# Nanobody replacements against a Leptospiraceae anti-sigma factor antagonist

The target is an anti-sigma factor antagonist from a Leptospiraceae bacterium.

Target sequence: MSSDFNEEAEILSVVIQSGELLAIRLNEDLKMENAPEFFEGFQQALEDTHSTVVVDFSRIRFVDSSGVGILLKCAHSIRNRGGRFRILGLSRALLSVFKLAGLLKIFEVMENEQAQKEYPALFE

Starting nanobody, numbered sequentially: QVQLVESGGGLVQPGRSLRLSCAASGYTRPFLRMAWYRQAPGKQRELVASIRLYGRTYYADSVKGRFTISRDNGKNTVYLQMNSLKPEDTAVYYCNVGAGEYWGQGTQVTVSS

A model of the two together, with the target as the first chain:
């Protein structure tokens, strides 16, 4: 079962967009059908001053290969300008998949306690 | 600054059709989501239909099969084709983009015999 579809929301929410930090929250599973929409939303939210990007996966249960591909594209673009790309909130299932695929280092996946301390606005 | 202008409202008899338009200005990138809401006197504003950038749509149960939302990204415009109109469709219809961030001033639709 994919994550709940919220007809009143966009594919992502911008939670923090200030100074050097962009924190966004995904509102839908990331799949071939919507990966380009996510990328457009990411590009619209990203500013030249952002050096740390955080993507919150707490509402997400599934990511297909196209979704992983677009995340890698985002991560590489941030790192190419000397920035950090970080993911938090992975489900146990997604964490296992990302671990097997060797993605934990690329995405700087955060533990929940660390994420709460560093980005409290994401945890209301 | 984003500005939204709705048009196409009016007074029509039950069973007739109207087409609403909402043109966005002040922004050149495509909106990820465009939507129509409506508010009848004394009621809360409700979502009528929405459309995502790549065509995914939603319709409220009360309008499914009668209303069609569409968008023209080249004109930054969203449309609502309203067929088989009923008196209960009477409301001010509002265009919305940016996940509730930007709203038009509204266009009145009145369905009355």
């Amino acid at each position: 079962m994919s994550s709940d579809f919220n007809e009143e929301a966009e594919i992502l929410s911008v939670v923090i967009q200030s100074g050097e930090l962009l924190a966004i929250r995904l509102n839908e599973d990331l799949k071939m059908e919507n990966a380009p929409e996510f990328f457009e939303g990411f590009q619209q939210a990203l500013e030249d001053t952002h050096s740390t990007v955080v993507v919150d996966f707490s509402r997400i249960r599934f990511v297909d290969s196209s979704g992983v591909g677009i995340l890698l594209k985002c991560a590489h673009s941030i790192r190419n300008r000397g920035g950090r790309f970080r993911i938090l909130g992975l489900s146990r299932a997604l964490l296992s998949v990302f671990k097997l695929a060797g993605l934990l280092k690329i995405f700087e996946v955060m533990e929940n306690e660390q994420a709460q301390k560093e980005y409290p606005a994401l945890f209301e | 600054q984003v500005q939204l202008v709705e048009s196409g409202g009016g007074l029509v008899q039950p069973g007739r059709s109207l087409r609403l338009s909402c043109a966005a200005s002040g922004y050149t990138r495509p909106f990820l989501r465009m939507a129509w809401y409506r508010q009848a006197p004394g009621k809360q504003r409700e979502l009528v239909a929405s459309i995502r950038l790549y065509g995914r749509t939603y319709y409220a149960d009360s309008v499914k099969g009668r209303f069609t939302i569409s968008r023209d990204n080249g004109k930054n415009t969203v449309y609502l084709q309203m067929n088989s109109l009923k008196p209960e469709d009477t409301a001010v219809y509002y265009c919305n983009v940016g996940a509730g961030e930007y709203w038009g001033q509204g266009t009145q639709v009145t369905v009355s015999s």

All structures and binding effects described here are computed, not measured.

## G98R

Incorporating G98R is predicted to boost affinity, and this mutant becomes the working design. Position 98, in CDR3, only grazes target E10 as either glycine or arginine. Elsewhere, framework Y37 gains a hydrogen bond to target E8, while binder R52 loses contact with E10. Added positive charge near these glutamates may help, though no direct contact explains the gain.

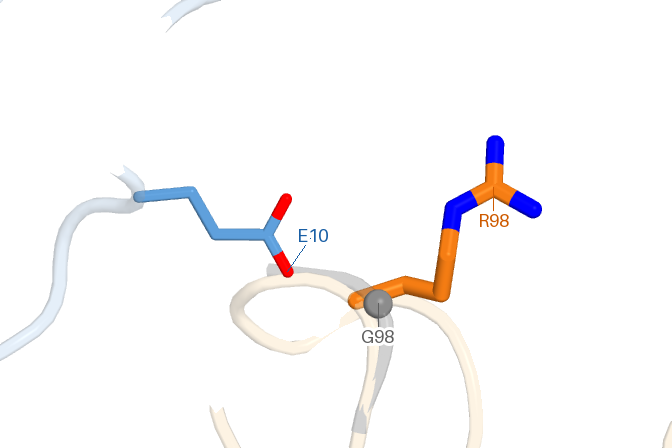
G98R beside target E10, with the old side chain gray, the new one orange and target residues blue. Each close-up shows one of several predicted models, with close polar atoms joined by dashes; the text follows the consensus of the predictions, so the two can differ.

## L53Y

What L53Y does is reduce predicted binding, so it is not kept. In CDR2, the leucine rests against E40 on the target helix, whereas the tyrosine only brushes E37. Binder A99 gains a backbone hydrogen bond to target E10, but binder L32 loses contact there. The larger ring seems to sit poorly in this version of the loop.

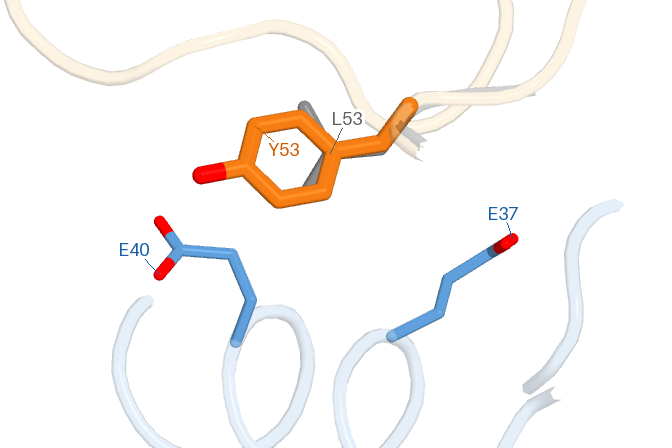
L53Y with target E37 and E40.

## P30V and A99V

With P30V and A99V, the binder appears in the model to bind less tightly, and the pair is dropped. V30 in CDR1 keeps the backbone hydrogen bond to target Q44 and adds contact with E40. In CDR3, V99 lies against target E8 and A9 instead of E10, which binder L32 also leaves. Weaker coverage of E10 is a possible cause, but neither replacement is isolated.

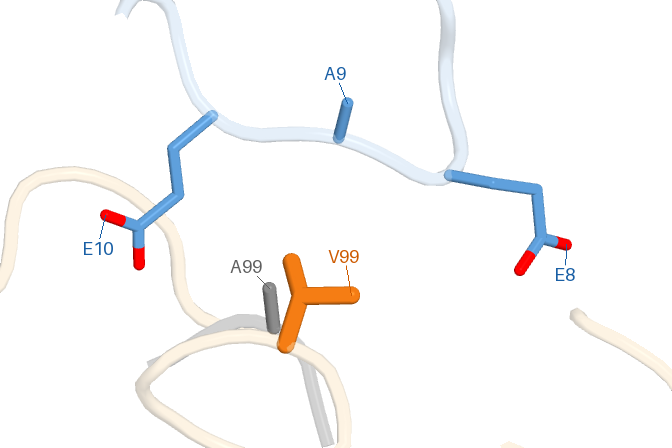
A99V with target E8, A9 and E10.

## R29K, P30V and G100K

After R29K, P30V and G100K, the binder shows a predicted gain in affinity, and all three enter the working design. K29 trades a salt bridge with target E40 for a hydrogen bond to the Q44 backbone, while V30 again touches E40. In CDR3, K100 forms a salt bridge with target E8, where glycine made no lasting contact.

That charge pair is a plausible benefit, although the credit is shared. Binder L32 loses target E10 here too, so that loss alone is unlikely to explain the previous mutant.

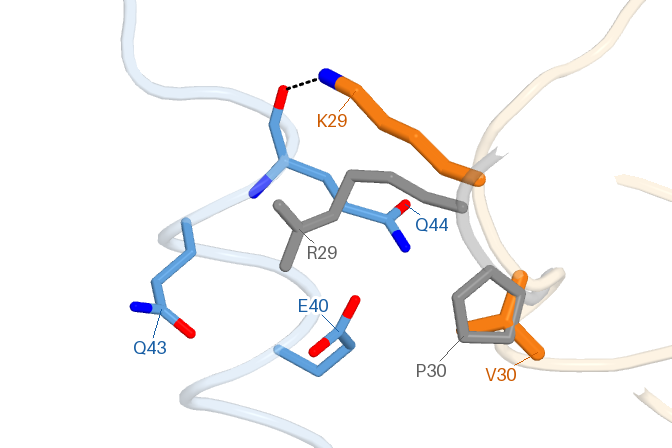
R29K and P30V with target E40, Q43 and Q44.

## R33T and Y54T

The R33T and Y54T change badly hurts predicted binding and is discarded. R33 in CDR1 hydrogen-bonds to the backbone of target E7 and lies along E8, while Y54 in CDR2 covers target P36 and E37. Both threonines merely skim the surface. The binder shifts, and its L47 and A99 lose target E7 and E10, respectively. The short side chains probably cannot span the same gaps.

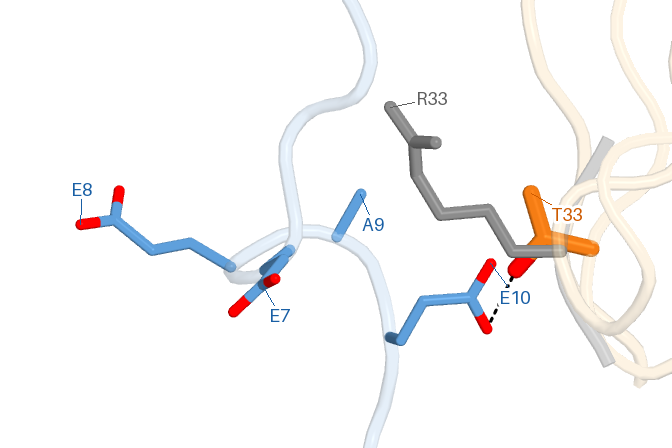
R33T with target E7, E8, A9 and E10.

## R33N, R52K and Y58S

Incorporating R33N, R52K and Y58S is expected to reduce affinity sharply, so none is retained. N33 touches target E10 but gives up E7 and E8. In CDR2, K52 preserves the bonds to target E28 and the A9 backbone but loses the E37 salt bridge, and S58 lacks the tyrosine's contact with E7. New contacts elsewhere, including a bridge from binder R56 to target E37, evidently do not compensate for the loosened hold around E7.

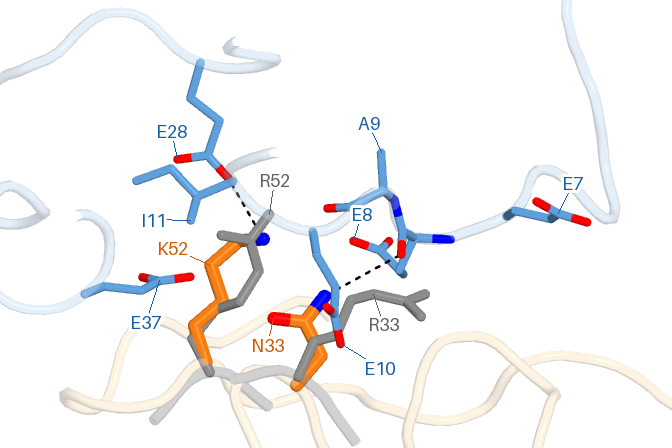
R52K and R33N with target E7 through I11, E28 and E37.

## K29T, S50K and R56H

Together, K29T, S50K and R56H greatly reduce predicted binding, and the working design stands. T29 no longer reaches target Q44, and H56 in CDR2 loses the salt bridge to E28. K50, also in CDR2, hydrogen-bonds to the backbone of target N6 and E7, which serine hardly approached, but binder R52 loses its bond to A9. The new lysine apparently cannot offset the loss of long, positive side chains elsewhere.

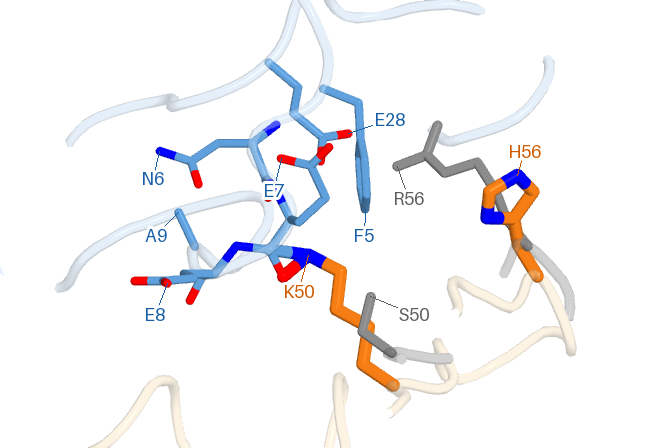
S50K and R56H with target F5 through A9 and E28.

## Y27D and R33K

With Y27D and R33K, the modelled binder holds the target less tightly, and both are set aside. D27 loses the CDR1 tyrosine's hydrogen bond to target Q44 and brings negative charge toward an acidic surface. K33 bonds to the backbone of target E7 and A9 but leaves E8, while binder R52 loses its own A9 bond. Even a replacement that conserves charge may disturb this network.

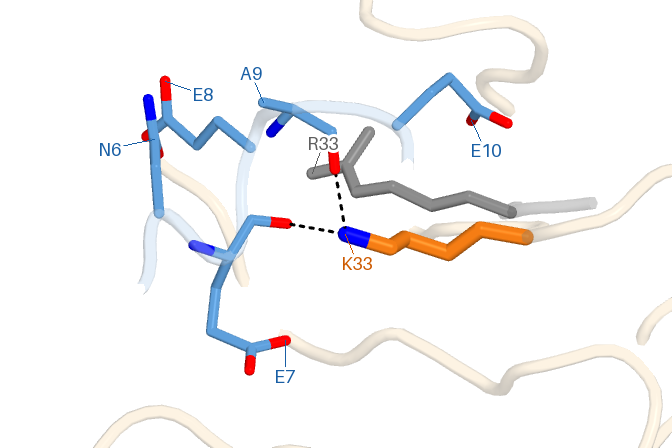
R33K with target N6 through E10.

## R52W and L53R

After R52W and L53R, the binder shows a large predicted loss in affinity, and the mutant is dropped. It has no reliable placement, so its contacts cannot be read. Tryptophan cannot reproduce R52's salt bridges to target E28 and E37. An arginine next door, replacing the leucine against target E40, does not appear to substitute.

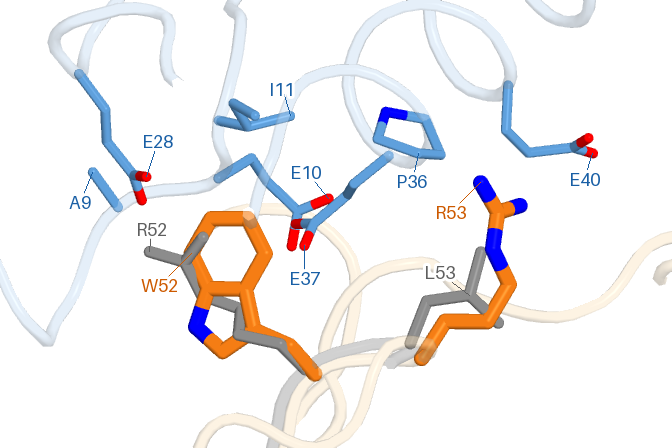
R52W and L53R laid onto the earlier design's pose, with target A9, E10, I11, E28, P36, E37 and E40.

## K29Y, V30P and K100E

The K29Y, V30P and K100E change severely hurts predicted binding and is not kept. The model cannot place this mutant with confidence. The replaced residues had engaged target Q44, E40 and E8. Repulsion between binder E100 and target E8 is a reasonable suspect, but its effect cannot be separated from the CDR1 replacements.

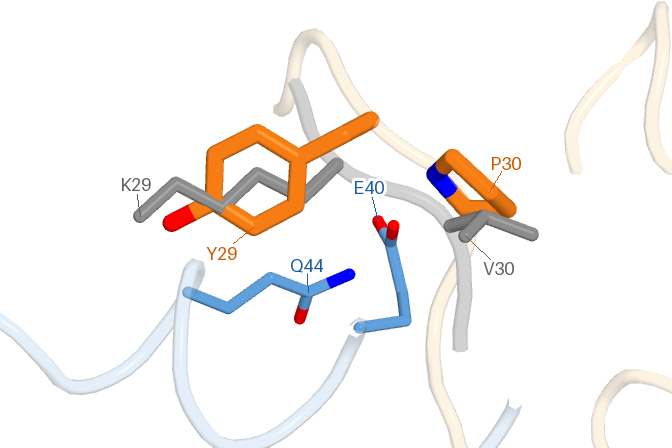
V30P and K29Y with target E40 and Q44.

## S50N, R52L and L53F

Incorporating S50N, R52L and L53F is predicted to cut affinity steeply, leaving the working design unchanged. The binding geometry is again uncertain. S50 had little contact with target E7 and L53 lay against E40, but the clearest chemical loss is at binder position 52, where leucine offers neither charge nor side-chain hydrogen bonds.

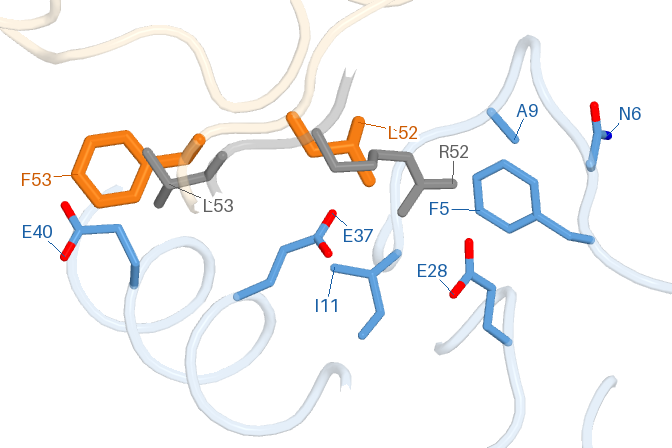
R52L and L53F with target F5, N6, A9, I11, E28, E37 and E40.

## R52N and Y58H

What R52N and Y58H do is strongly reduce predicted binding, and neither goes forward. No dependable complex emerges. Asparagine can hydrogen-bond, but it is short and neutral, which suggests that polarity alone cannot link target A9, E28 and E37. Replacing the tyrosine against target E7 may add to the loss.

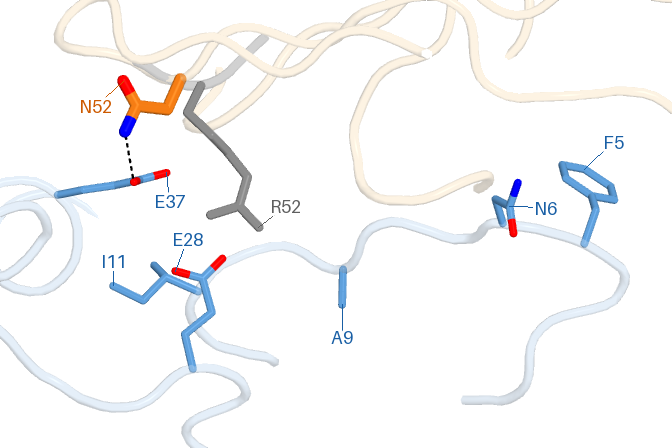
R52N with target F5, N6, A9, I11, E28 and E37.

## S50E and Y58V

With S50E and Y58V, the binder appears to bind far less tightly in the model, so both are discarded. Neither new residue holds a contact with the target. The binder moves, its R33 slides from target E7 and E8 to A9 and E10, and its Y37 loses the E8 hydrogen bond. Adding an acid near target E7 while removing the ring against it probably unsettles this patch.

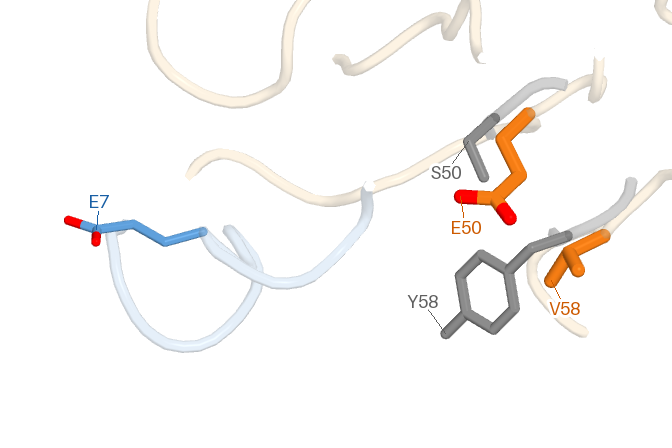
Y58V and S50E with target E7.

## L53Y and Y54P

After L53Y and Y54P, the binder shows a predicted gain in affinity, and this mutant becomes the working design. Y53 now keeps contact with target E40, while P54 retains P36 and releases E37. Binder R52 gains a hydrogen bond to the target E7 backbone and loses its E28 salt bridge, and binder R56 adds a bridge to E37.

L53Y alone was unfavorable earlier. A compact, rigid proline may let the neighboring ring settle, although positions 29, 30 and 100 have also changed since then.

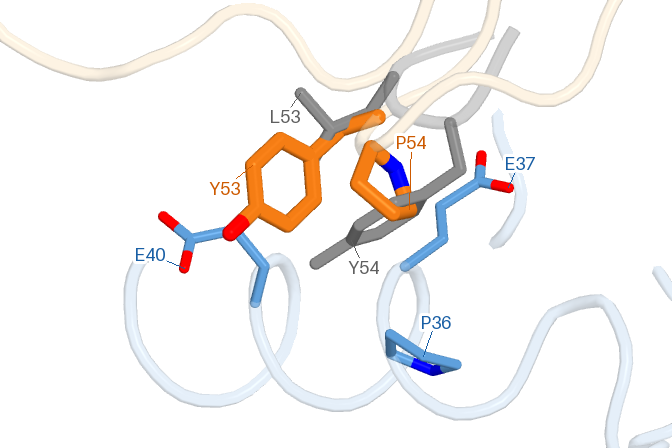
L53Y and Y54P with target P36, E37 and E40.

## Y53H

The Y53H change hurts predicted binding, so tyrosine stays. Histidine still meets target E40, binder R52 regains its bridge to target E28, and binder P54 picks up E37. These contacts do not explain the loss, though the larger tyrosine ring may cover the helix better.

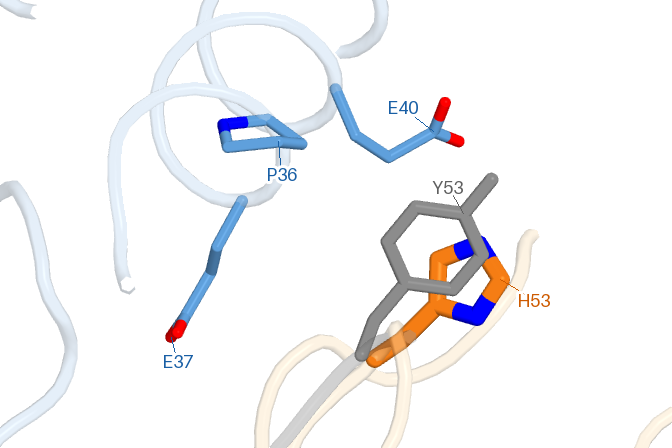
Y53H with target P36, E37 and E40.

## Y27W

Incorporating Y27W is not expected to alter affinity appreciably, and the working design keeps Y27. Tryptophan gives up the hydrogen bond to target Q44 and only grazes that residue. The bond therefore seems dispensable, at least when an aromatic side chain remains.

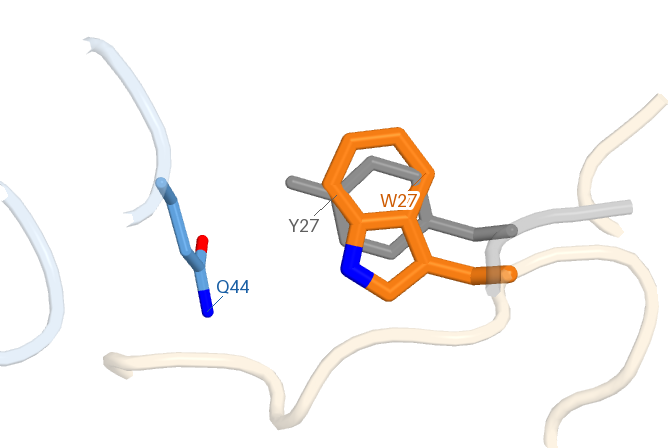
Y27W with target Q44.

## V30W and P54I

V30W and P54I together reduce predicted binding heavily and are dropped. W30 keeps the backbone bond to target Q44 but loses E40, while I54 contacts N34 and E37 instead of P36. Binder R52 regains target E28 but loses its backbone bonds to E7 and A9. The bulkier residues may pull the loops out of register.

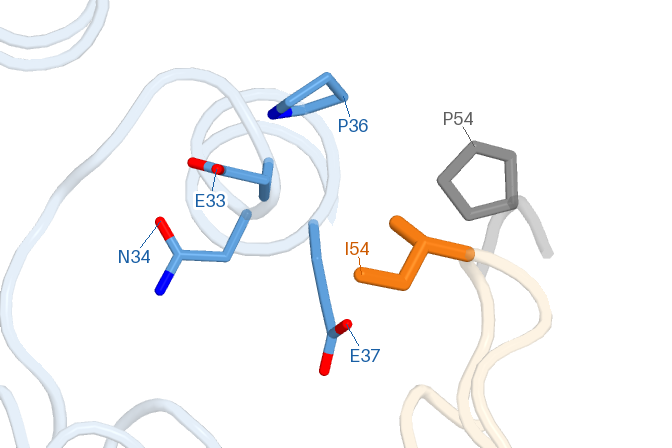
P54I with target E33, N34, P36 and E37.

## L32I and R98N

With L32I and R98N, the modelled binder appears to bind less tightly, and neither is kept. In CDR1, L32 lies over target E40 and G41, whereas isoleucine moves to E37 and E40. N98 loses even the arginine's faint contact with target E10, and binder A99 leaves A9. Altered branching and lost positive charge could each contribute.

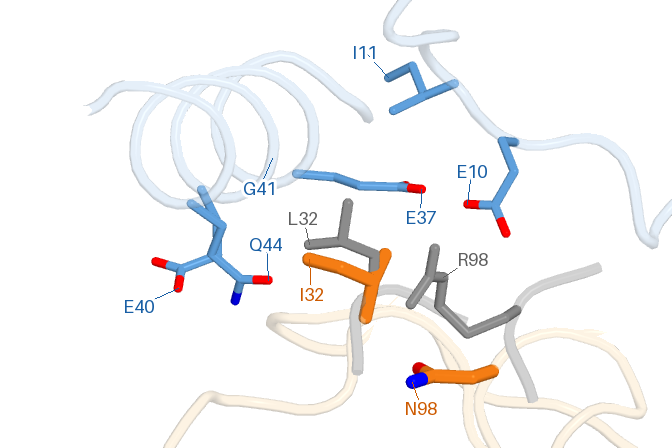
L32I and R98N with target E10, I11, E37, E40, G41 and Q44.

## The final design

The best design carries R29K, P30V, L53Y, Y54P, G98R and G100K. It is predicted to bind far better than the starting nanobody, with a confidently modelled interface.

Final sequence: QVQLVESGGGLVQPGRSLRLSCAASGYTKVFLRMAWYRQAPGKQRELVASIRYPGRTYYADSVKGRFTISRDNGKNTVYLQMNSLKPEDTAVYYCNVRAKEYWGQGTQVTVSS

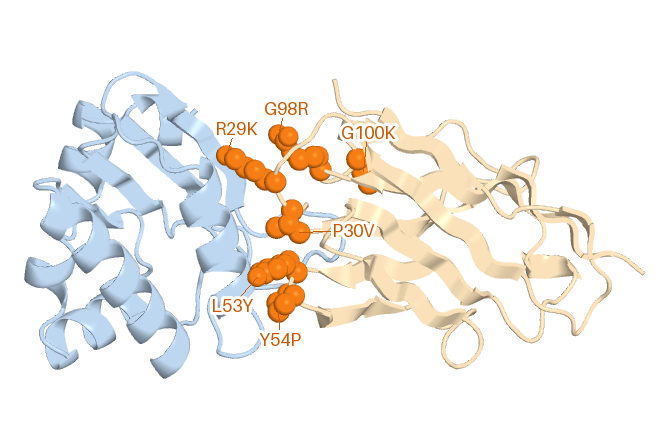
The final complex, with the target pale blue, the binder pale orange and side chains that differ from the start as orange spheres.

## What the target wants

The predictions favor long, positive side chains around the target's acidic E7 to E10 loop and nearby E28 and E37. Binder R33 and R52 hydrogen-bond to the loop backbone, R52 bridges to E7 and E37, R56 to E28 and E37, and K100 to E8. R98 helps with little direct contact. Every mutant replacing R33 or R52 fares worse, although each also carries other replacements. Binder Y37, L47, Y58 and the small S50 and A99 complete the fit around this loop.

Along the target helix, the predictions favor shape matching: binder V30 and L32 at E40, with L32 also over G41, and Y53 at E40 paired with P54 at P36. Binder K29 reaches target Q44, and position 27 accepts tyrosine or tryptophan.

They disfavor removing the arginines, shrinking Y58, putting histidine at 53, or enlarging 30 and 54 together. Acids at 27, 50 and 100 appear only in weaker mutants and are best avoided. Most of this evidence comes from combined replacements, so it supports these patterns more firmly than any single assignment.